# Designing a nanobody against an Erythrobacter DUF3291 protein

The target is a DUF3291 domain-containing protein from an unclassified Erythrobacter, possibly just one domain of it. The site spans a helical surface and neighboring strands.

Target sequence: MVYTVLTALKLRSPGHAPRFWWHTLRSLSQARKVPGNLSVAVNRLGDHYCTITTWENAGAMRAFAYRGAHKRAIRAFPRIATGYIHSYEGEPVSWDALMEIVTAKGRAYD

Starting nanobody (VHH): QVQLQESGGGLVQPGGSLRLSCAASGTPSIILHMGWYRQAPGKERELVASIYDNGYTEYAESVEGRFTISRDNVKNTLYLQMNSLKPEDTAMYYCRDMVYDSWGQGTQVTVSS

Structure prediction before any mutation:
């Protein structure tokens, strides 16, 4: 069974875009290279930048999450964005369902 | 996956202008963060300009004031307006979708008298 992570982040102001994308691009590149990553998808839903990532298991996701560029992004993002993160065992949801699910079940980013 | 196709390159005299285009297709084809790179003979590929979905732009110091990056979200097309061209701008120019890490095939720009 796959392990899925949903994120939805809104910039605190438009001027944060360069710093947000500097961290995000490096985090996406890291995720694509980690053994056990199955997919990385990105979209914009309204004013939120959203990702859906899938992993062979939670261990593969954790090997990505707390290292390297993504660790730096976790430290930086609270100052530049707000939003939600939700992780679970199961198949990814559609983009249409993402915002409802992350706001209902997800952990807030500040 | 995103597919990218550049056009608009050519031969131009110093001081001249060219407009490059990059047509993006595929699903999802969303311009979130895209850029133009160039590679001169014997050199590494370098970032020339990039644009974010909210309209912010960034330029290499060597082209700032002369080049303008822009986009058309209806056509999913990225543009590079190149003015006051110099011989050192001679290079193969590549369009890149930085989110999906996709590259076009390139279009040659040659600036010589």
């Amino acid at each position: 069974m796959v392990y899925t992570v949903l994120t939805a982040l809104k910039l605190r102001s438009p001027g944060h875009a360069p710093r947000f994308w500097w961290h995000t691009l490096r985090s996406l590149s890291q995720a694509r290279k980690v053994p056990g990553n199955l997919s990385v998808a990105v979209n914009r839903l309204g004013d939120h930048y959203c990702t859906i990532t899938t992993w062979e298991n939670a261990g593969a996701m954790r090997a990505f999450a707390y290292r390297g560029a993504h660790k730096r992004a976790i430290r930086a993002f609270p100052r530049i964005a707000t939003g939600y993160i939700h992780s679970y065992e199961g198949e990814p949801v559609s983009w249409d369902a993402l915002m409802e699910i992350v706001t209902a079940k997800g952990r807030a980013y500040d | 996956q995103v597919q990218l196709q550049e056009s608009g390159g050519g031969l131009v005299q110093p001081g001249g202008s060219l407009r490059l285009s990059c047509a993006a297709s595929g699903t999802p084809s969303i311009i979130l963060h895209m850029g133009w790179y160039r590679q001169a003979p014997g050199k590494e590929r370098e970032l020339v300009a990039s644009i974010y979905d909210n309209g912010y732009t960034e330029y290499a110091e060597s082209v700032e004031g002369r080049f303008t990056i822009s986009r058309d979200n209806v056509k999913n097309t990225l543009y590079l307006q190149m003015n006051s061209l110099k011989p050192e701008d001679t290079a193969m120019y590549y369009c890149r979708d930085m989110v999906y890490d996709s590259w076009g095939q390139g279009t040659q720009v040659t600036v010589s008298s």

Numbering is sequential along each chain, not by an antibody scheme. Every structure and binding outcome here was computed, not measured. Each round mutated the parent, meaning the best design so far.

## CDR2 and CDR3 contacts

The first round combined E58L and V99I. Binder E58 grazed target P18, while V99 packed against target W21 and V42 and made a backbone hydrogen bond to R32. The predicted result was a large loss relative to the parent. No reliable pose emerged, and neither mutation could be blamed alone.

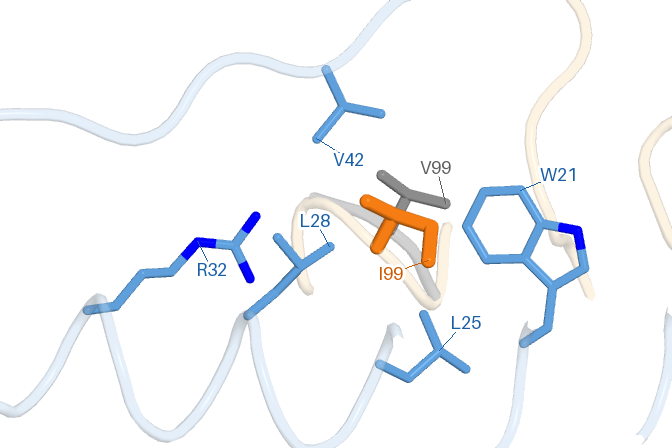
V99I overlaid on the parent's pose near target W21, R32 and V42, with the old side chain gray, the new one orange and target residues blue. Here and below, any dashes link polar atoms that lie close in one sampled model; a bond that most other predictions lack is treated as absent in the text.

Next came D53N with N54D. D53 formed a salt bridge with target R44 and both packed against and hydrogen-bonded to Y49; N54 hydrogen-bonded to the target's P14 backbone. Together they left predicted affinity about unchanged. The pose differed, however: N53 brushed target Y66 and R107, and D54 paired with R62, so the tie said little about the original site.

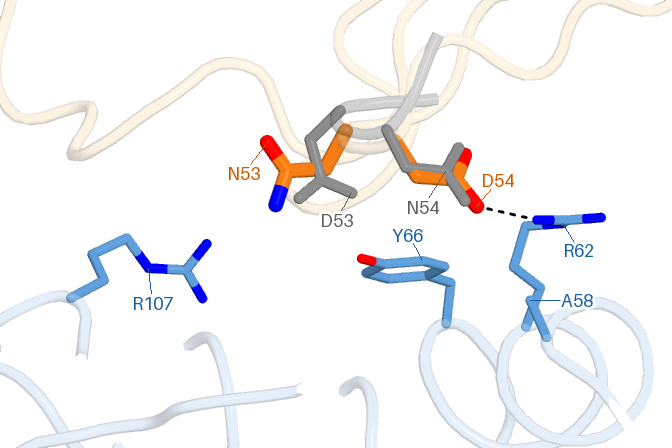
D53N and N54D near target R62, Y66 and R107, with the parent overlaid on the new pose.

Y52F and Y56I were tried together. Y52 lay against target A17, P18 and W21, and Y56 against P18. With both, the binder was expected to bind more tightly, and this became the parent. F52 kept the same partners, while I56 only skimmed P14, G15 and P18. This nonpolar patch may suit less polar side chains, though neither mutation was isolated.

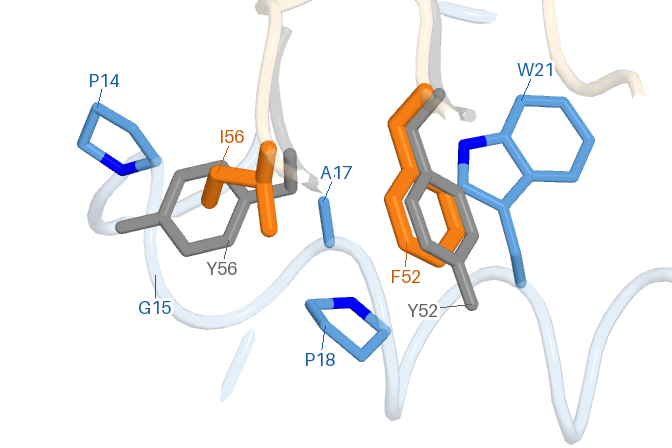
Y52F and Y56I beside target A17, P18 and W21.

## CDR1 and the strands

L32N changed a leucine packed against target W21, R44 and Y49. Modelled binding fell far below the parent's. There was no dependable pose; a polar amide was probably a poor substitute between two aromatic rings.

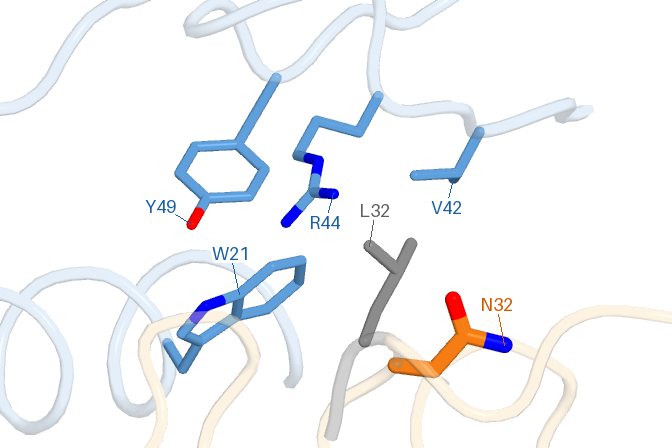
L32N overlaid on the parent's pose near target W21, R44 and Y49.

Y100T replaced a CDR3 residue that hydrogen-bonded to the target's V42 backbone. It kept predicted affinity about level, and the parent stayed. T100 just reached target R32, and binder L32 traded Y49 for N43. The tyrosine seemed dispensable.

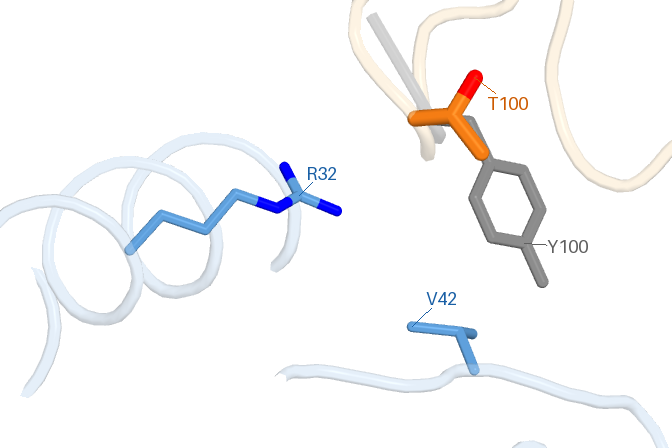
Y100T near target R32 and V42.

I30W enlarged a residue that only brushed target R44. The variant was expected to bind less tightly. W30 found no lasting contact, although binder L32 picked up target N43. The contacts didn't explain the loss.

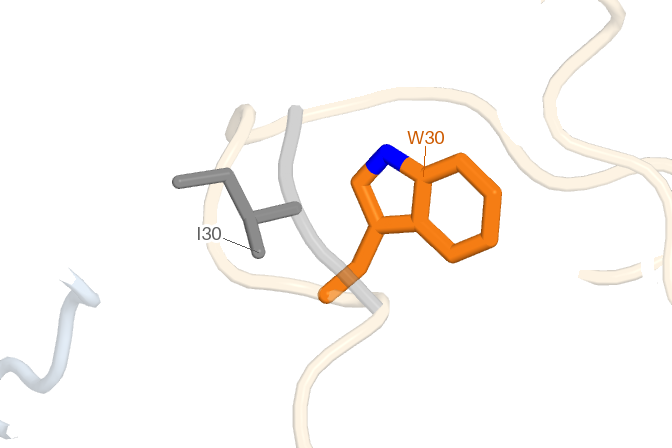
I30W with the parent overlaid on the new pose and no target residue close enough to draw.

## CDR2 along the helical surface

E58Y replaced a glutamate that now rested on target P18. The prediction was a large loss against the parent. No convincing pose was found, suggesting that a ring couldn't stand in for glutamate's shape or charge.

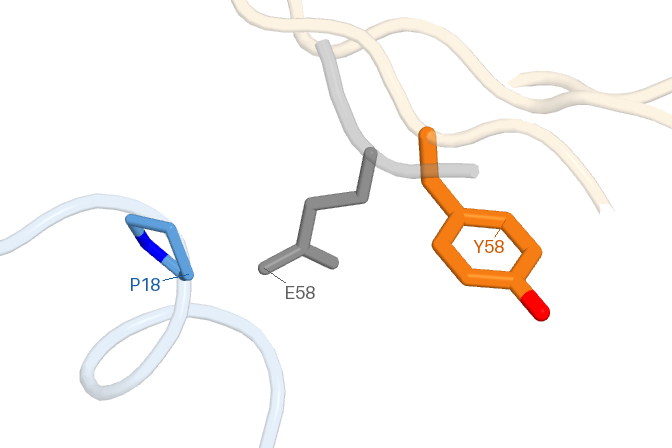
E58Y beside target P18.

F52D changed the ring covering target A17, P18 and W21. It lowered predicted affinity. The pose became uncertain, plausibly because a small, charged side chain couldn't cover that nonpolar patch.

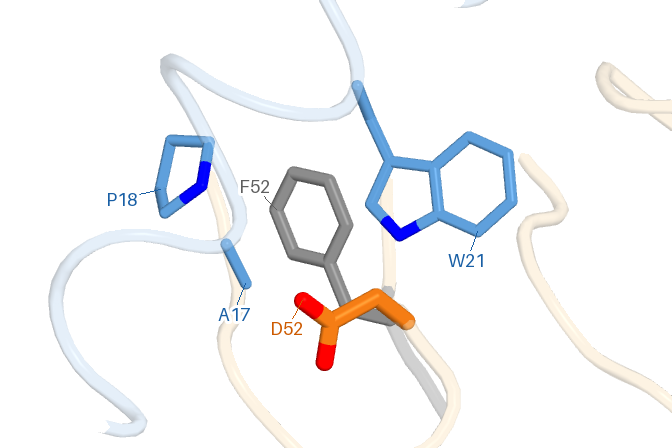
F52D overlaid on the parent's pose near target A17, P18 and W21.

N54F replaced the asparagine bonded to the target's P14 backbone. The binder was expected to bind far less tightly. It had no reliable pose, and phenylalanine's side chain cannot supply that hydrogen bond.

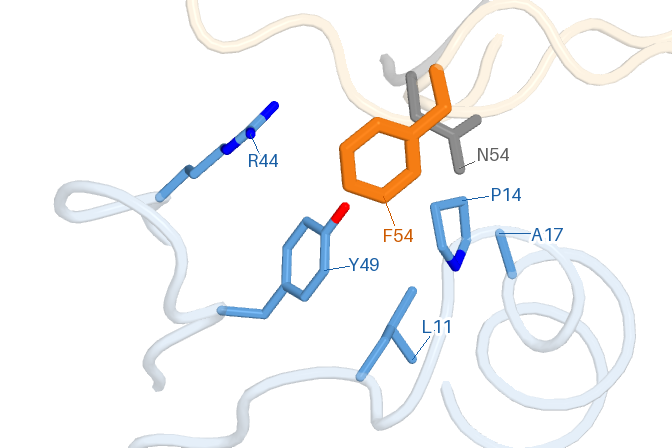
N54F near target P14, A17 and Y49.

N54D, this time alone, altered the same P14 contact. Computed binding dropped far below the parent's. No pose was trustworthy. Aspartate matches asparagine in size but cannot donate a hydrogen bond to a backbone carbonyl, which may have been the problem.

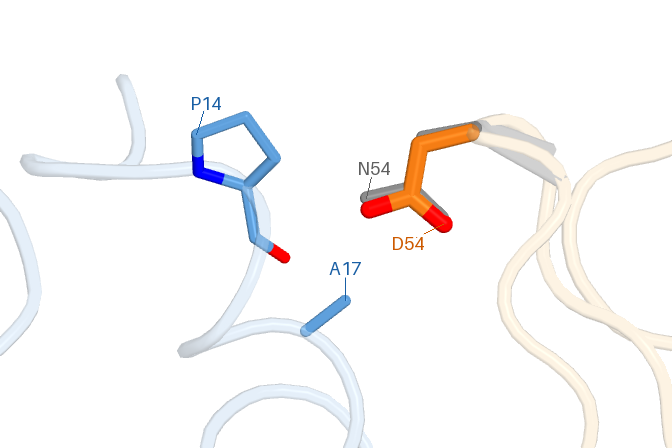
N54D overlaid on the parent's pose near target P14 and A17.

F52R revisited the ring on target A17, P18 and W21. It cut predicted affinity sharply. No clear pose emerged. With both charges faring poorly, the patch appeared to prefer an uncharged ring.

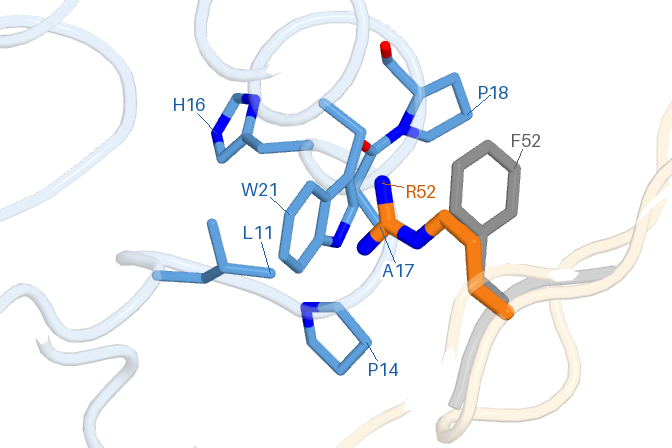
F52R overlaid on the parent's pose near target A17, P18 and W21.

N54Q lengthened the side chain bonded to target P14 by one carbon. The variant was expected to bind less tightly. Its pose was uncertain even with the amide retained, so reach probably mattered as well as chemistry.

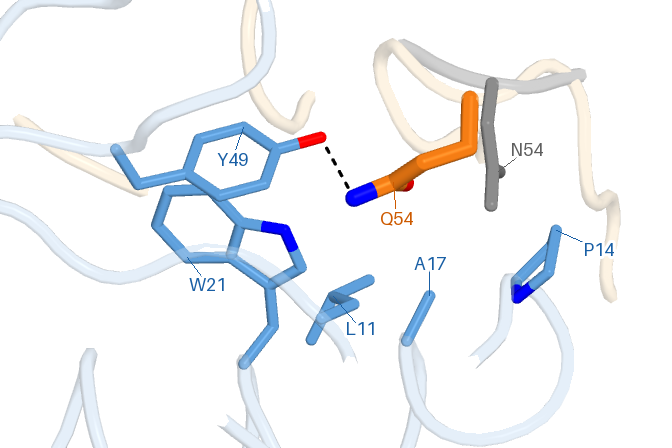
N54Q near target P14, A17 and W21.

## Around the target's tryptophans and the rest of CDR1

H33F changed a CDR1 histidine that packed against target W21. The predicted result was a gain, making this the new parent. F33 reached W21, W22 and L25. Elsewhere, binder framework residue L47 settled against W22, I56 packed on P18, and E58 hydrogen-bonded to W22. The more hydrophobic ring probably seated the binder better on this helix.

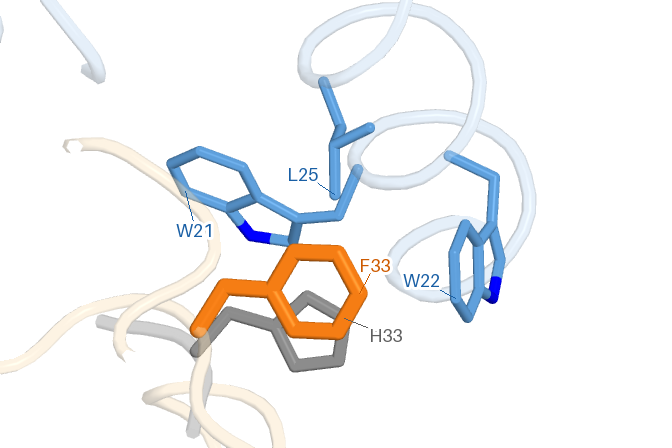
H33F beside target W21, W22 and L25.

I30F replaced a residue lightly touching target N43 and R44. Predicted affinity stayed about the same, so it wasn't kept. F30 packed against R44, but that peripheral contact apparently added little.

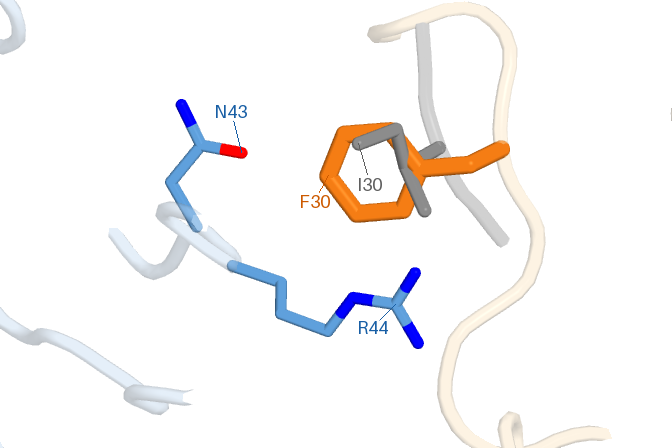
I30F near target N43 and R44.

L32I came paired with D53Q. L32 packed against target W21 and N43; D53 held its R44 salt bridge and Y49 packing, and hydrogen-bonded to W21 and Y49. The pair was expected to bind less tightly. The pose changed, leaving I32 without a steady partner and Q53 packed and hydrogen-bonded to target W95. Losing the salt bridge or reshaping the leucine could each have contributed.

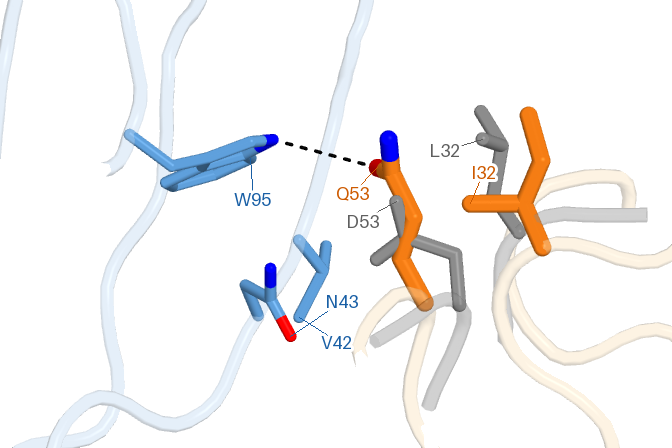
L32I and D53Q near target V42, N43 and W95, with the parent overlaid on the new pose.

F33Y added a hydroxyl to the ring on target W21, W22 and L25. Modelled binding was on a par with the parent's, and F33 stayed. Y33 kept W21 and L25 but lost W22, as did binder L47 and E58, while D53 gained packing against target R44. Those changes may have offset each other.

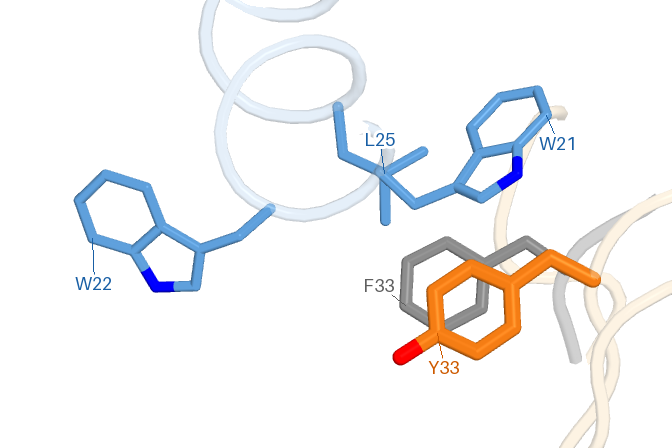
F33Y beside target W21, W22 and L25.

E58V removed the glutamate that packed on target P18 and hydrogen-bonded to W22. It lowered predicted affinity greatly. V58 made no steady contact, and binder F33 and L47 both lost W22. Glutamate may have helped position this edge, but the W22 bond couldn't be the whole story, since E58Y fared badly before that bond appeared.

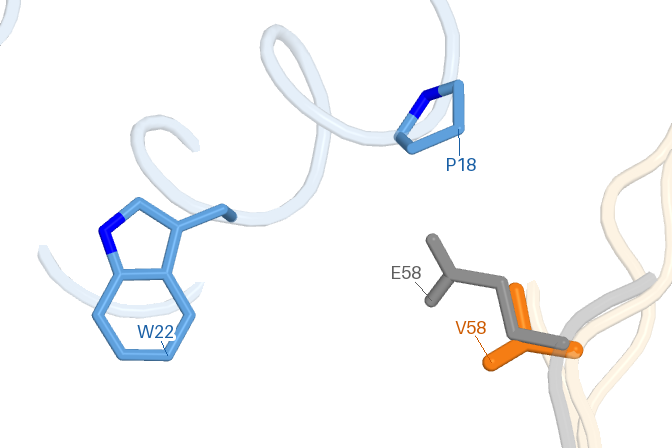
E58V near target P18 and W22.

I31L changed a CDR1 residue with no steady target contact. The binder was expected to bind more tightly, and the mutation was kept. L31 had no steady contact either, so any effect, perhaps on loop shape, was presumably indirect.

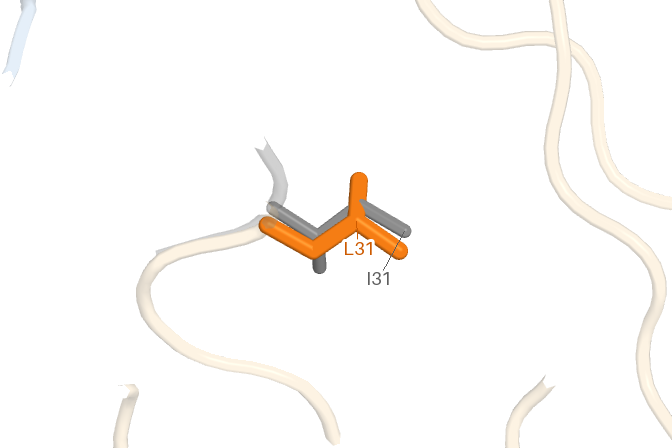
I31L, with no target residue close enough to draw.

## What the target wants

The best design carried I31L, H33F, Y52F and Y56I. It was predicted to bind far better than the start, with a confidently modelled interface.

Final sequence: QVQLQESGGGLVQPGGSLRLSCAASGTPSILLFMGWYRQAPGKERELVASIFDNGITEYAESVEGRFTISRDNVKNTLYLQMNSLKPEDTAMYYCRDMVYDSWGQGTQVTVSS

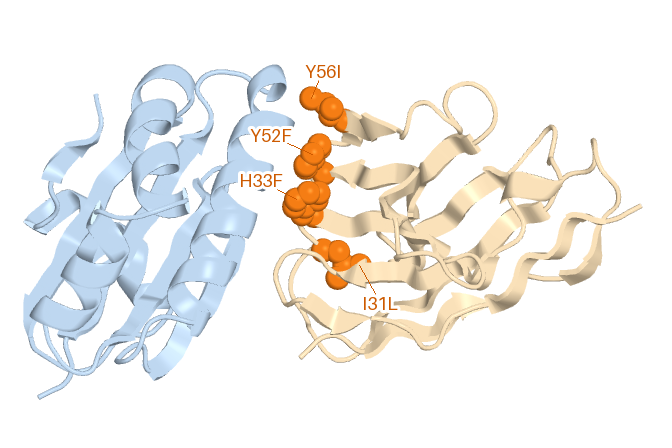
The final complex, target pale blue and binder pale orange, with side chains that differ from the start as orange spheres.

The predictions favor hydrophobic cover for the target's helical face: binder L32 on W21, an aromatic ring at 33 on W21 and L25, and F52 on A17, P18 and W21. Binder L47, I56, M98 and V99 extended that cover, though none was tested alone.

Around it, they favor keeping specific polar side chains: N54 at the target's P14 backbone and E58 by P18 and W22. D53 paired with target R44 and Y49, and both variants that changed it, each with a second mutation, adopted different poses.

Binder position 100 tolerated threonine, and position 30 tolerated phenylalanine but not tryptophan. The predictions argue against charge at 52, asparagine at 32, hydrophobic or aromatic replacements at 58, and even close relatives of asparagine at 54.